Redesigning a Minibinder for a Thiol:Disulfide Interchange Protein

The starting design is a 72-residue minibinder that lays its second helix against a mostly helical surface of its target, a thiol:disulfide interchange protein from Enterobacteriaceae. All structures and rankings here come from computation, not from measurements of binding.

Target sequence: MLKKMLLTALCCFLAMNTFTAAQAALPQEGRHYTSLTKPVENAPEVVEFFSFYCPPCAAFAGRYGVTQAVEKILPADTQMVKYHVGTIGAFGDDLTEAWSVARVLGVESLVEIPLFKAVQETRSIKSKEDIRQVFIDAGVSPEQYDAAINSMLVIAMTAKQIHAAEKFGVTGTPSFFVKGKYLIRNGSIESETEEAYGQAFSEVIRLLLKKGSA

Starting design: QSKPLTKEQKEKMLKLAEKYKADQIKNKETLKKIIKESKSKDEAAKKLKELENDMIDAYVDFMEGLPKVARQ

Co-folded model of the target and the binder:
Amino acid sequence: MLKKMLLTALCCFLAMNTFTAAQAALPQEGRHYTSLTKPVENAPEVVEFFSFYCPPCAAFAGRYGVTQAVEKILPADTQMVKYHVGTIGAFGDDLTEAWSVARVLGVESLVEIPLFKAVQETRSIKSKEDIRQVFIDAGVSPEQYDAAINSMLVIAMTAKQIHAAEKFGVTGTPSFFVKGKYLIRNGSIESETEEAYGQAFSEVIRLLLKKGSA
Amino acid sequence: QSKPLTKEQKEKMLKLAEKYKADQIKNKETLKKIIKESKSKDEAAKKLKELENDMIDAYVDFMEGLPKVARQ
């Protein structure tokens, strides 16, 4: 009788623990993310600060597939906003301007990987003209590029990227912010493979989007 | 002549214009407060820089929301 009662209690306990363990995937403050002391008002739902000179940024955009995975968990009318940090590399500021052009023209997905490759793999960025050529080779009209880079909107968007890095308190790249208040601790997120990392990363973001009401 | 804007695009543009108008009203009131309430040139200069950033952000947010054909 006692063995049957103990075995039954153990099975119920294991079932409850299995059920609880399935829910224990919630991100933990201090471990997976930190909270900003001063949340950024009117922030996009998800913001990444990156640099084309930053090697882990290239991995996040490329083989980890983080951008693609995050876009899948966002509402259809919402996109992850990416801001370029220009403090690294000889053409960092020019690449912030070029990223503004990409955003104004809506060609981020066409030029992001080519710009990473030009900066880090081929190391072919030696002037502003080389940056422009990456856009043209990706299929962007030279006339549209030249009109955009000379526009007031690109000037304003470049200024916005620069002061956004200050407003969020960015100290390194890549940095991911959720609802203007949760900074993700990238190194704390684990996955079995590189292919699974983008999905694991996006799951942390998805859970923080639900947690962070207000 | 390009294609006419869709109903959905017109509705988005109206909401966008109303948001930008509200931002302009808020920024104008902030300017009035800076002029009236700042206690030093240094305090005013700092607040005016913050207002400049808010005005830049409002402009960029408005322009990014427009259909691409209308951004030119």

At the center of the interface, binder residues I56, Y59, V60 and M63 cover a nonpolar patch formed by target L153, A156, M157 and A159. On one side, binder N53, D57 and D61 meet target K160, H163 and K167. On the other, binder E64 pairs with target R103, while binder K68 and R71 hydrogen-bond to the target backbone at L105 and V104, respectively. Each new design is made from the best so far, called the reference, and compared with it.

The first design, D57->N/Y59->W/M63->G/R71->G, is a much poorer predicted binder. It has no reliable placement, so only the old contacts offer clues. Asparagine lacks the charge that pairs D57 with target K167, and tryptophan needs more room against target L153 and A156. The glycines remove side chains that reach target L153 and V104, and may also loosen the helix.

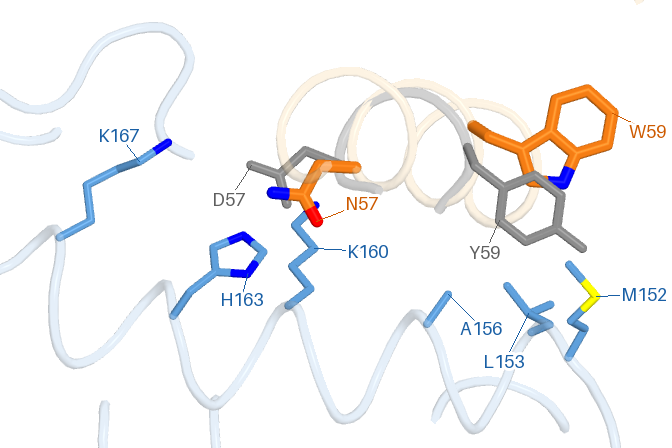
Y59->W and D57->N laid onto the reference pose near target M152, L153, A156, K160, H163 and K167, with old side chains gray, new ones orange and target residues blue. Only one of the repeated predictions is pictured each time, with dashes for its possible hydrogen bonds; the description keeps to bonds found in a majority of the models.

With N53->I/V60->R, predicted binding is far weaker, and the pose is uncertain. In the reference, N53 rests against target H163, and V60 sits among target A156, M157 and K160. Arginine would bring a long, positive side chain into this largely nonpolar site beside a lysine, a plausible mismatch, although the isoleucine may also contribute.

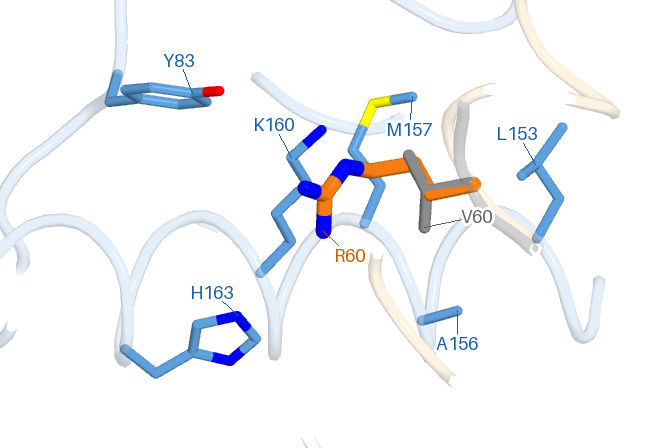
V60->R laid onto the reference pose, with target Y83, L153, A156, M157, K160 and H163.

The combination I56->M/D57->Q/Y59->M/V60->L ranks much worse. The original I56, Y59 and V60 all touch target A156, whose small side chain lets a helix approach closely. Their replacements remain hydrophobic, yet no dependable pose emerges. Shape may matter here, or the cost may lie in neutralizing D57 opposite target K167.

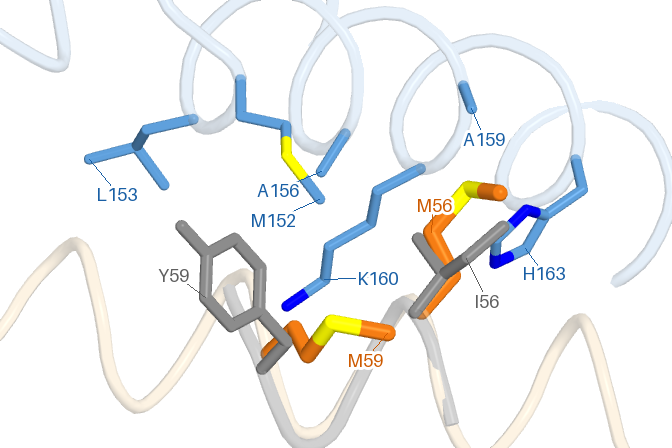
I56->M and Y59->M laid onto the reference pose, with target M152, L153, A156, A159, K160 and H163.

The pair I56->L/D57->I gives a poorer predicted binder, though the drop is less severe. Leucine moves the branch point of a side chain that fits against target A156, A159 and H163. Isoleucine can make neither the aspartate's hydrogen bond to target H163 nor its salt bridge to K167. The new placement is too uncertain to show what replaces them.

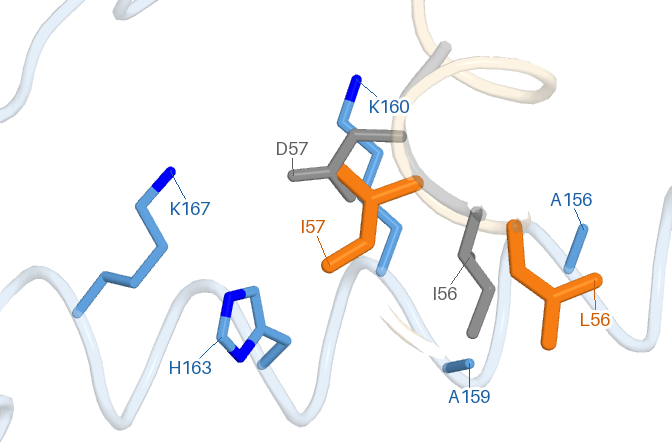
I56->L and D57->I with target A156, A159, K160, H163 and K167.

For D57->N/Y59->F/E64->K/R71->M, predicted binding is much weaker, with no trustworthy pose. The design removes the acids that pair with target K167 and R103, and the lysine may repel R103. It also gives up the tyrosine hydroxyl and the arginine that bonds to the backbone of target V104, so several causes are possible.

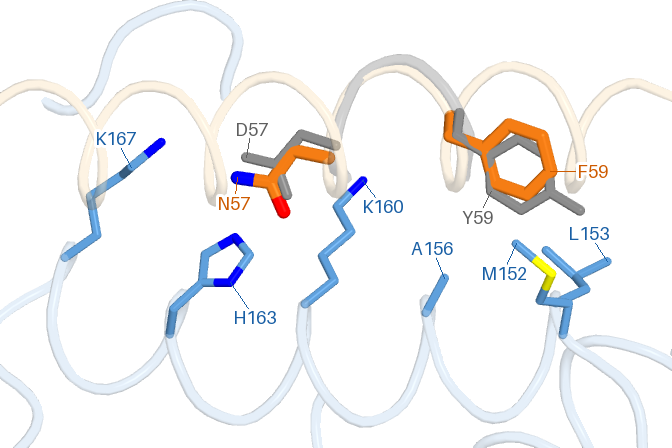
Y59->F and D57->N laid onto the reference pose, with target M152, L153, A156, K160, H163 and K167.

The design N53->V/D57->L/V60->E/Q72->M ranks far worse and cannot be placed reliably. It puts nonpolar groups where N53 and D57 meet target H163, and an acid where V60 covers target A156 and M157. Burying a charge and losing polar partners are both likely to be costly. Binder Q72, in the terminal loop, only grazes target Q144 in the reference.

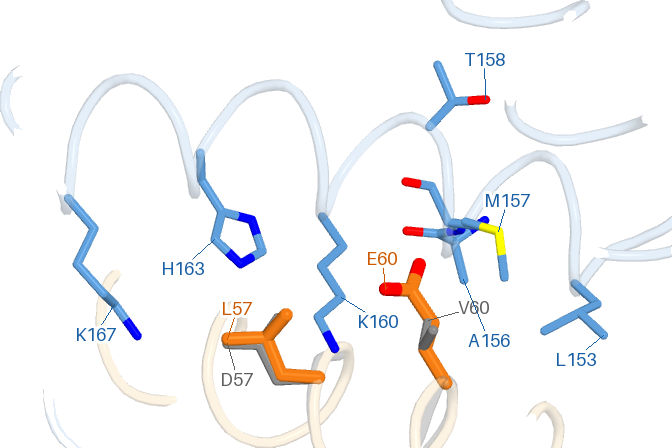
V60->E and D57->L laid onto the reference pose, with target L153, A156, M157, T158, K160, H163 and K167.

Making I56->Y/R71->G produces a much poorer predicted binder. A tyrosine ring may be too large for the space beside target A156, A159 and H163, while glycine has no side chain to reach the backbone of target V104. The pose is unresolved, so both explanations remain inferences.

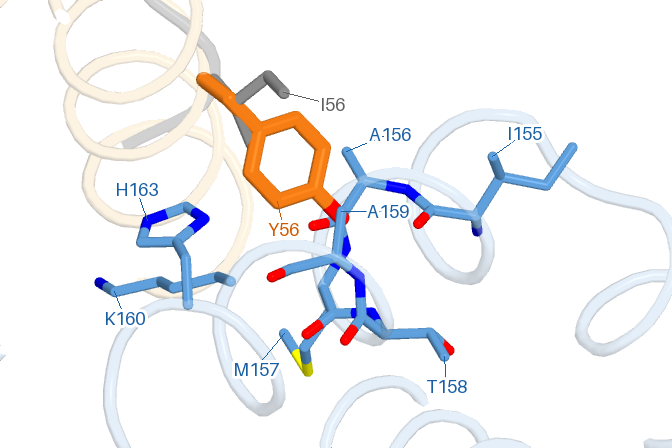
I56->Y laid onto the reference pose, with target I155 through K160 and H163.

Predicted binding is far weaker for N53->D/V60->K/D61->L/R71->Y, which also lacks a convincing pose. In the reference, target K160 lies against binder V60 and forms a salt bridge with D61. The changes take away that acidic partner and add a positive neighbor, probably an unfavorable exchange. They also alter the residues facing target H163 and V104.

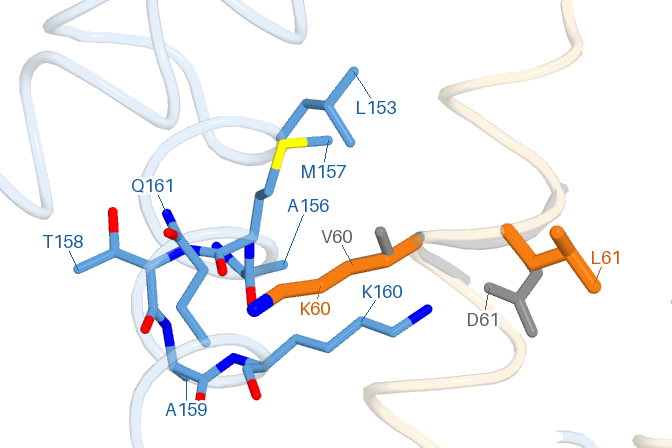
V60->K and D61->L laid onto the reference pose, with target L153 and A156 through Q161.

With V60->A/R71->E, the design ranks much worse, and its placement is doubtful. Alanine would fill less of the space among target A156, M157 and K160. Glutamate, unlike arginine, cannot donate a side-chain hydrogen bond to a backbone carbonyl, so the link to target V104 is probably lost.

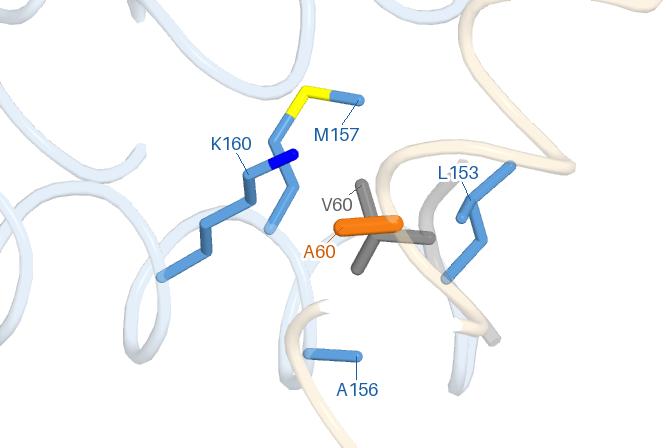
V60->A laid onto the reference pose, with target L153, A156, M157 and K160.

The design N27->H/K28->A/E43->D/A45->G ranks about the same as the reference. None of these positions keeps steady contact with the target before or after the change. Elsewhere, binder R71 loses its hydrogen bond to target V104, suggesting that this bond alone is not decisive. The starting design remains the reference.

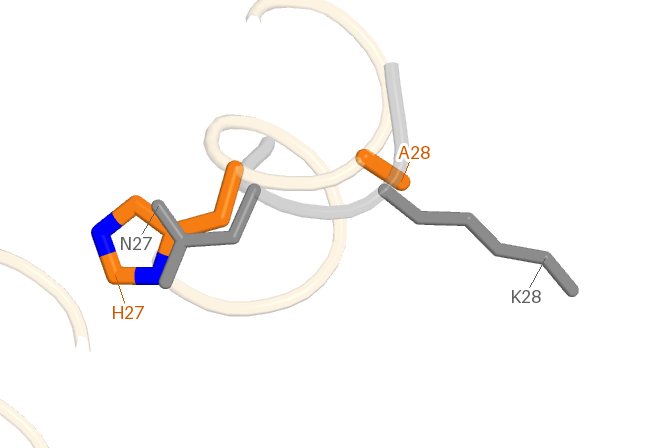
N27->H and K28->A, with no target residue close enough to draw.

The design E8->S/K28->A/E43->D/E52->R is a better predicted binder. Neither the old nor the new side chains touch the target steadily, so contacts do not explain the gain. K28->A and E43->D also occur in the preceding design, but with different companions, and no single change can be credited. All four are carried forward in the new reference.

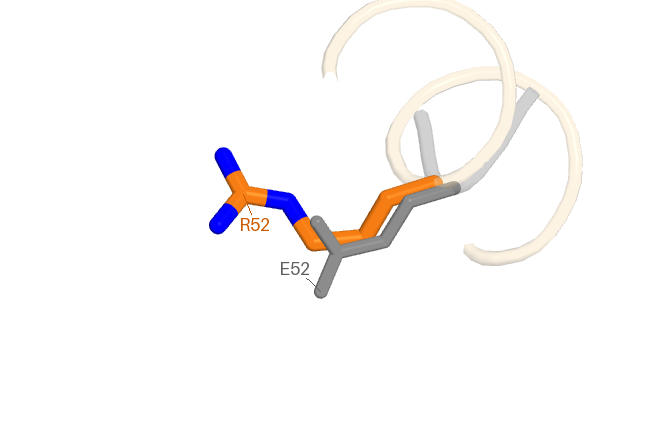
E52->R, with no target residue close enough to draw.

On this background, D57->T/M63->Q makes predicted binding much weaker and leaves the pose uncertain. In the current reference, D57 lies against target K160 and H163 and hydrogen-bonds to the histidine, while M63 covers target L153. Threonine is uncharged and tends to disfavor helices, and the polar amide of glutamine is probably a poor partner for leucine.

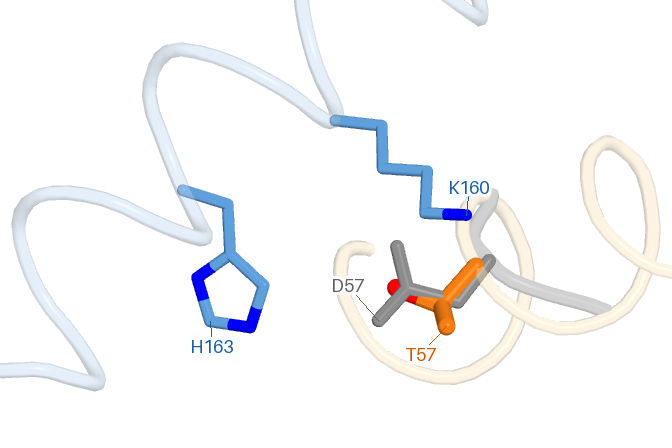
D57->T with target K160 and H163.

The pair N27->H/P67->L ranks far better. P67 has no steady target contact, whereas L67 brushes target V104 and L153, and neighboring binder K68 gains a hydrogen bond to target Q79. Position 27 still makes no steady contact. Replacing proline restores a backbone hydrogen-bond donor and may let the end of the helix settle against the target, although the two changes are not tested singly. This design becomes the reference.

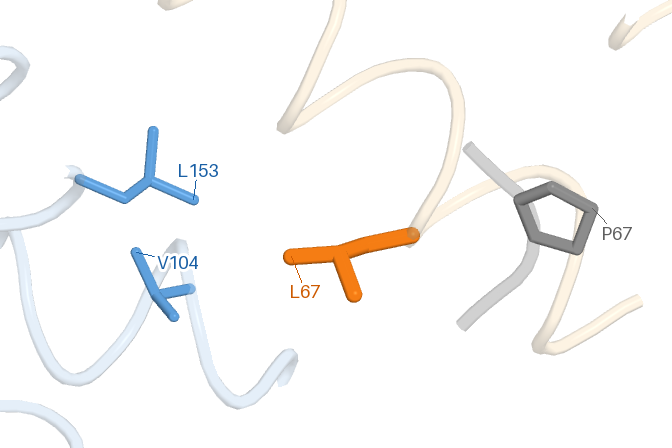
P67->L with target V104 and L153, the old binder laid onto the new pose.

Introducing N53->F/L67->F/K68->L/R71->P gives a much poorer predicted binder with no reliable pose. Leucine cannot reproduce the K68 hydrogen bond to target Q79. Proline removes an arginine that now bonds to the backbone of target V104 and L105, and it may distort the helix. The phenylalanines add bulk beside target H163, V104 and L153.

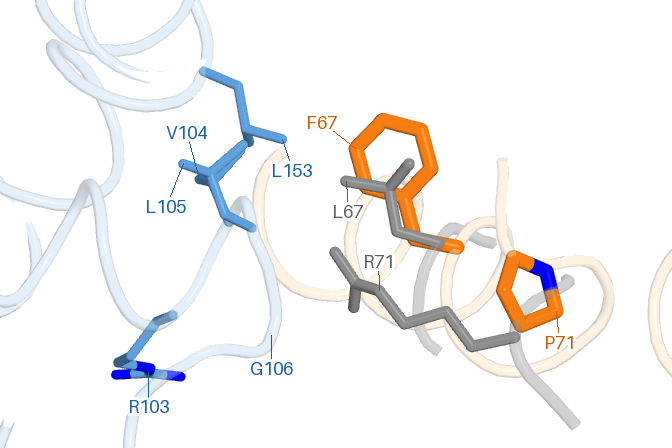
R71->P and L67->F with target R103, V104, L105, G106 and L153.

For E64->V/R71->Y, predicted binding is far weaker. E64 pairs with target R103 and rests on M157, despite the nearby negative charge of target E108; valine instead touches L153. Y71 makes no steady contact, and binder K68 loses its bond to target Q79. Binder D54 gains a salt bridge with target K167, apparently too little to offset these losses.

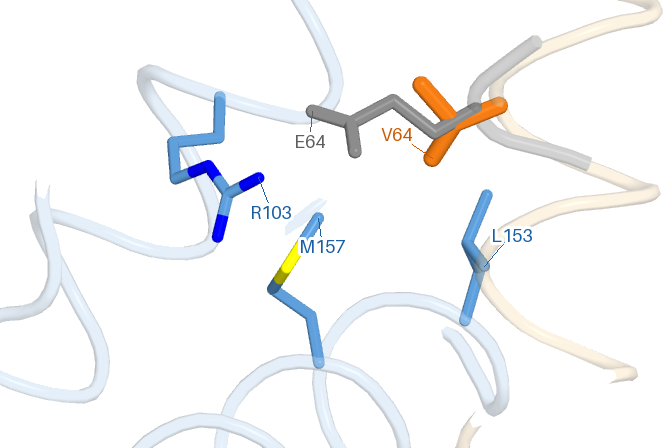
E64->V with target R103, L153 and M157.

The design D57->E/R71->Y ranks much worse. The longer glutamate still lies against target K160 and forms a salt bridge with K167, but it gives up H163, as does binder I56. Tyrosine again fails to replace the arginine's contacts with target V104 and L105. Either region could account for the decline.

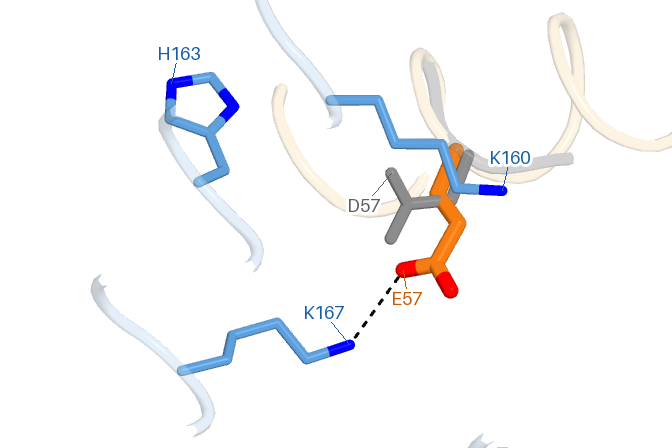
D57->E with target K160, H163 and K167.

The best design overall carries E8->S/N27->H/K28->A/E43->D/E52->R/P67->L. It is a far better predicted binder than the start, and its interface is modelled with confidence.

Final design: QSKPLTKSQKEKMLKLAEKYKADQIKHAETLKKIIKESKSKDDAAKKLKELRNDMIDAYVDFMEGLLKVARQ

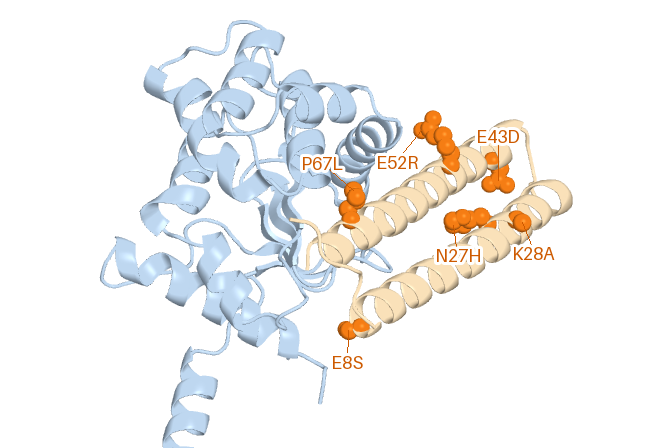
The whole final complex, with the target pale blue, the binder pale orange and side chains that differ from the start as orange spheres.

For this target, the predictions favor a helix with a closely fitted hydrophobic center: I56 and V60 as compact, branched side chains around target A156, Y59 as a ring across target M152, L153 and A156, and M63 against target L153. On one flank, they favor N53 and a short acid, D57, at target H163, with D61 paired to target K160. On the other, they favor acidic E64 at target R103 and the long hydrogen-bond donors K68 and R71 at target Q79 and the V104 and L105 backbone. The best-ranked version has leucine in place of proline at binder position 67.

Because every design combines changes, the cautions for individual positions remain inferences. The predictions disfavor designs that charge or resize binder position 60, reshape position 56, replace D57, remove the acids at 61 or 64, or put glycine or proline on the contacting face. They favor preserving the established contacts while varying the residues beside and away from them.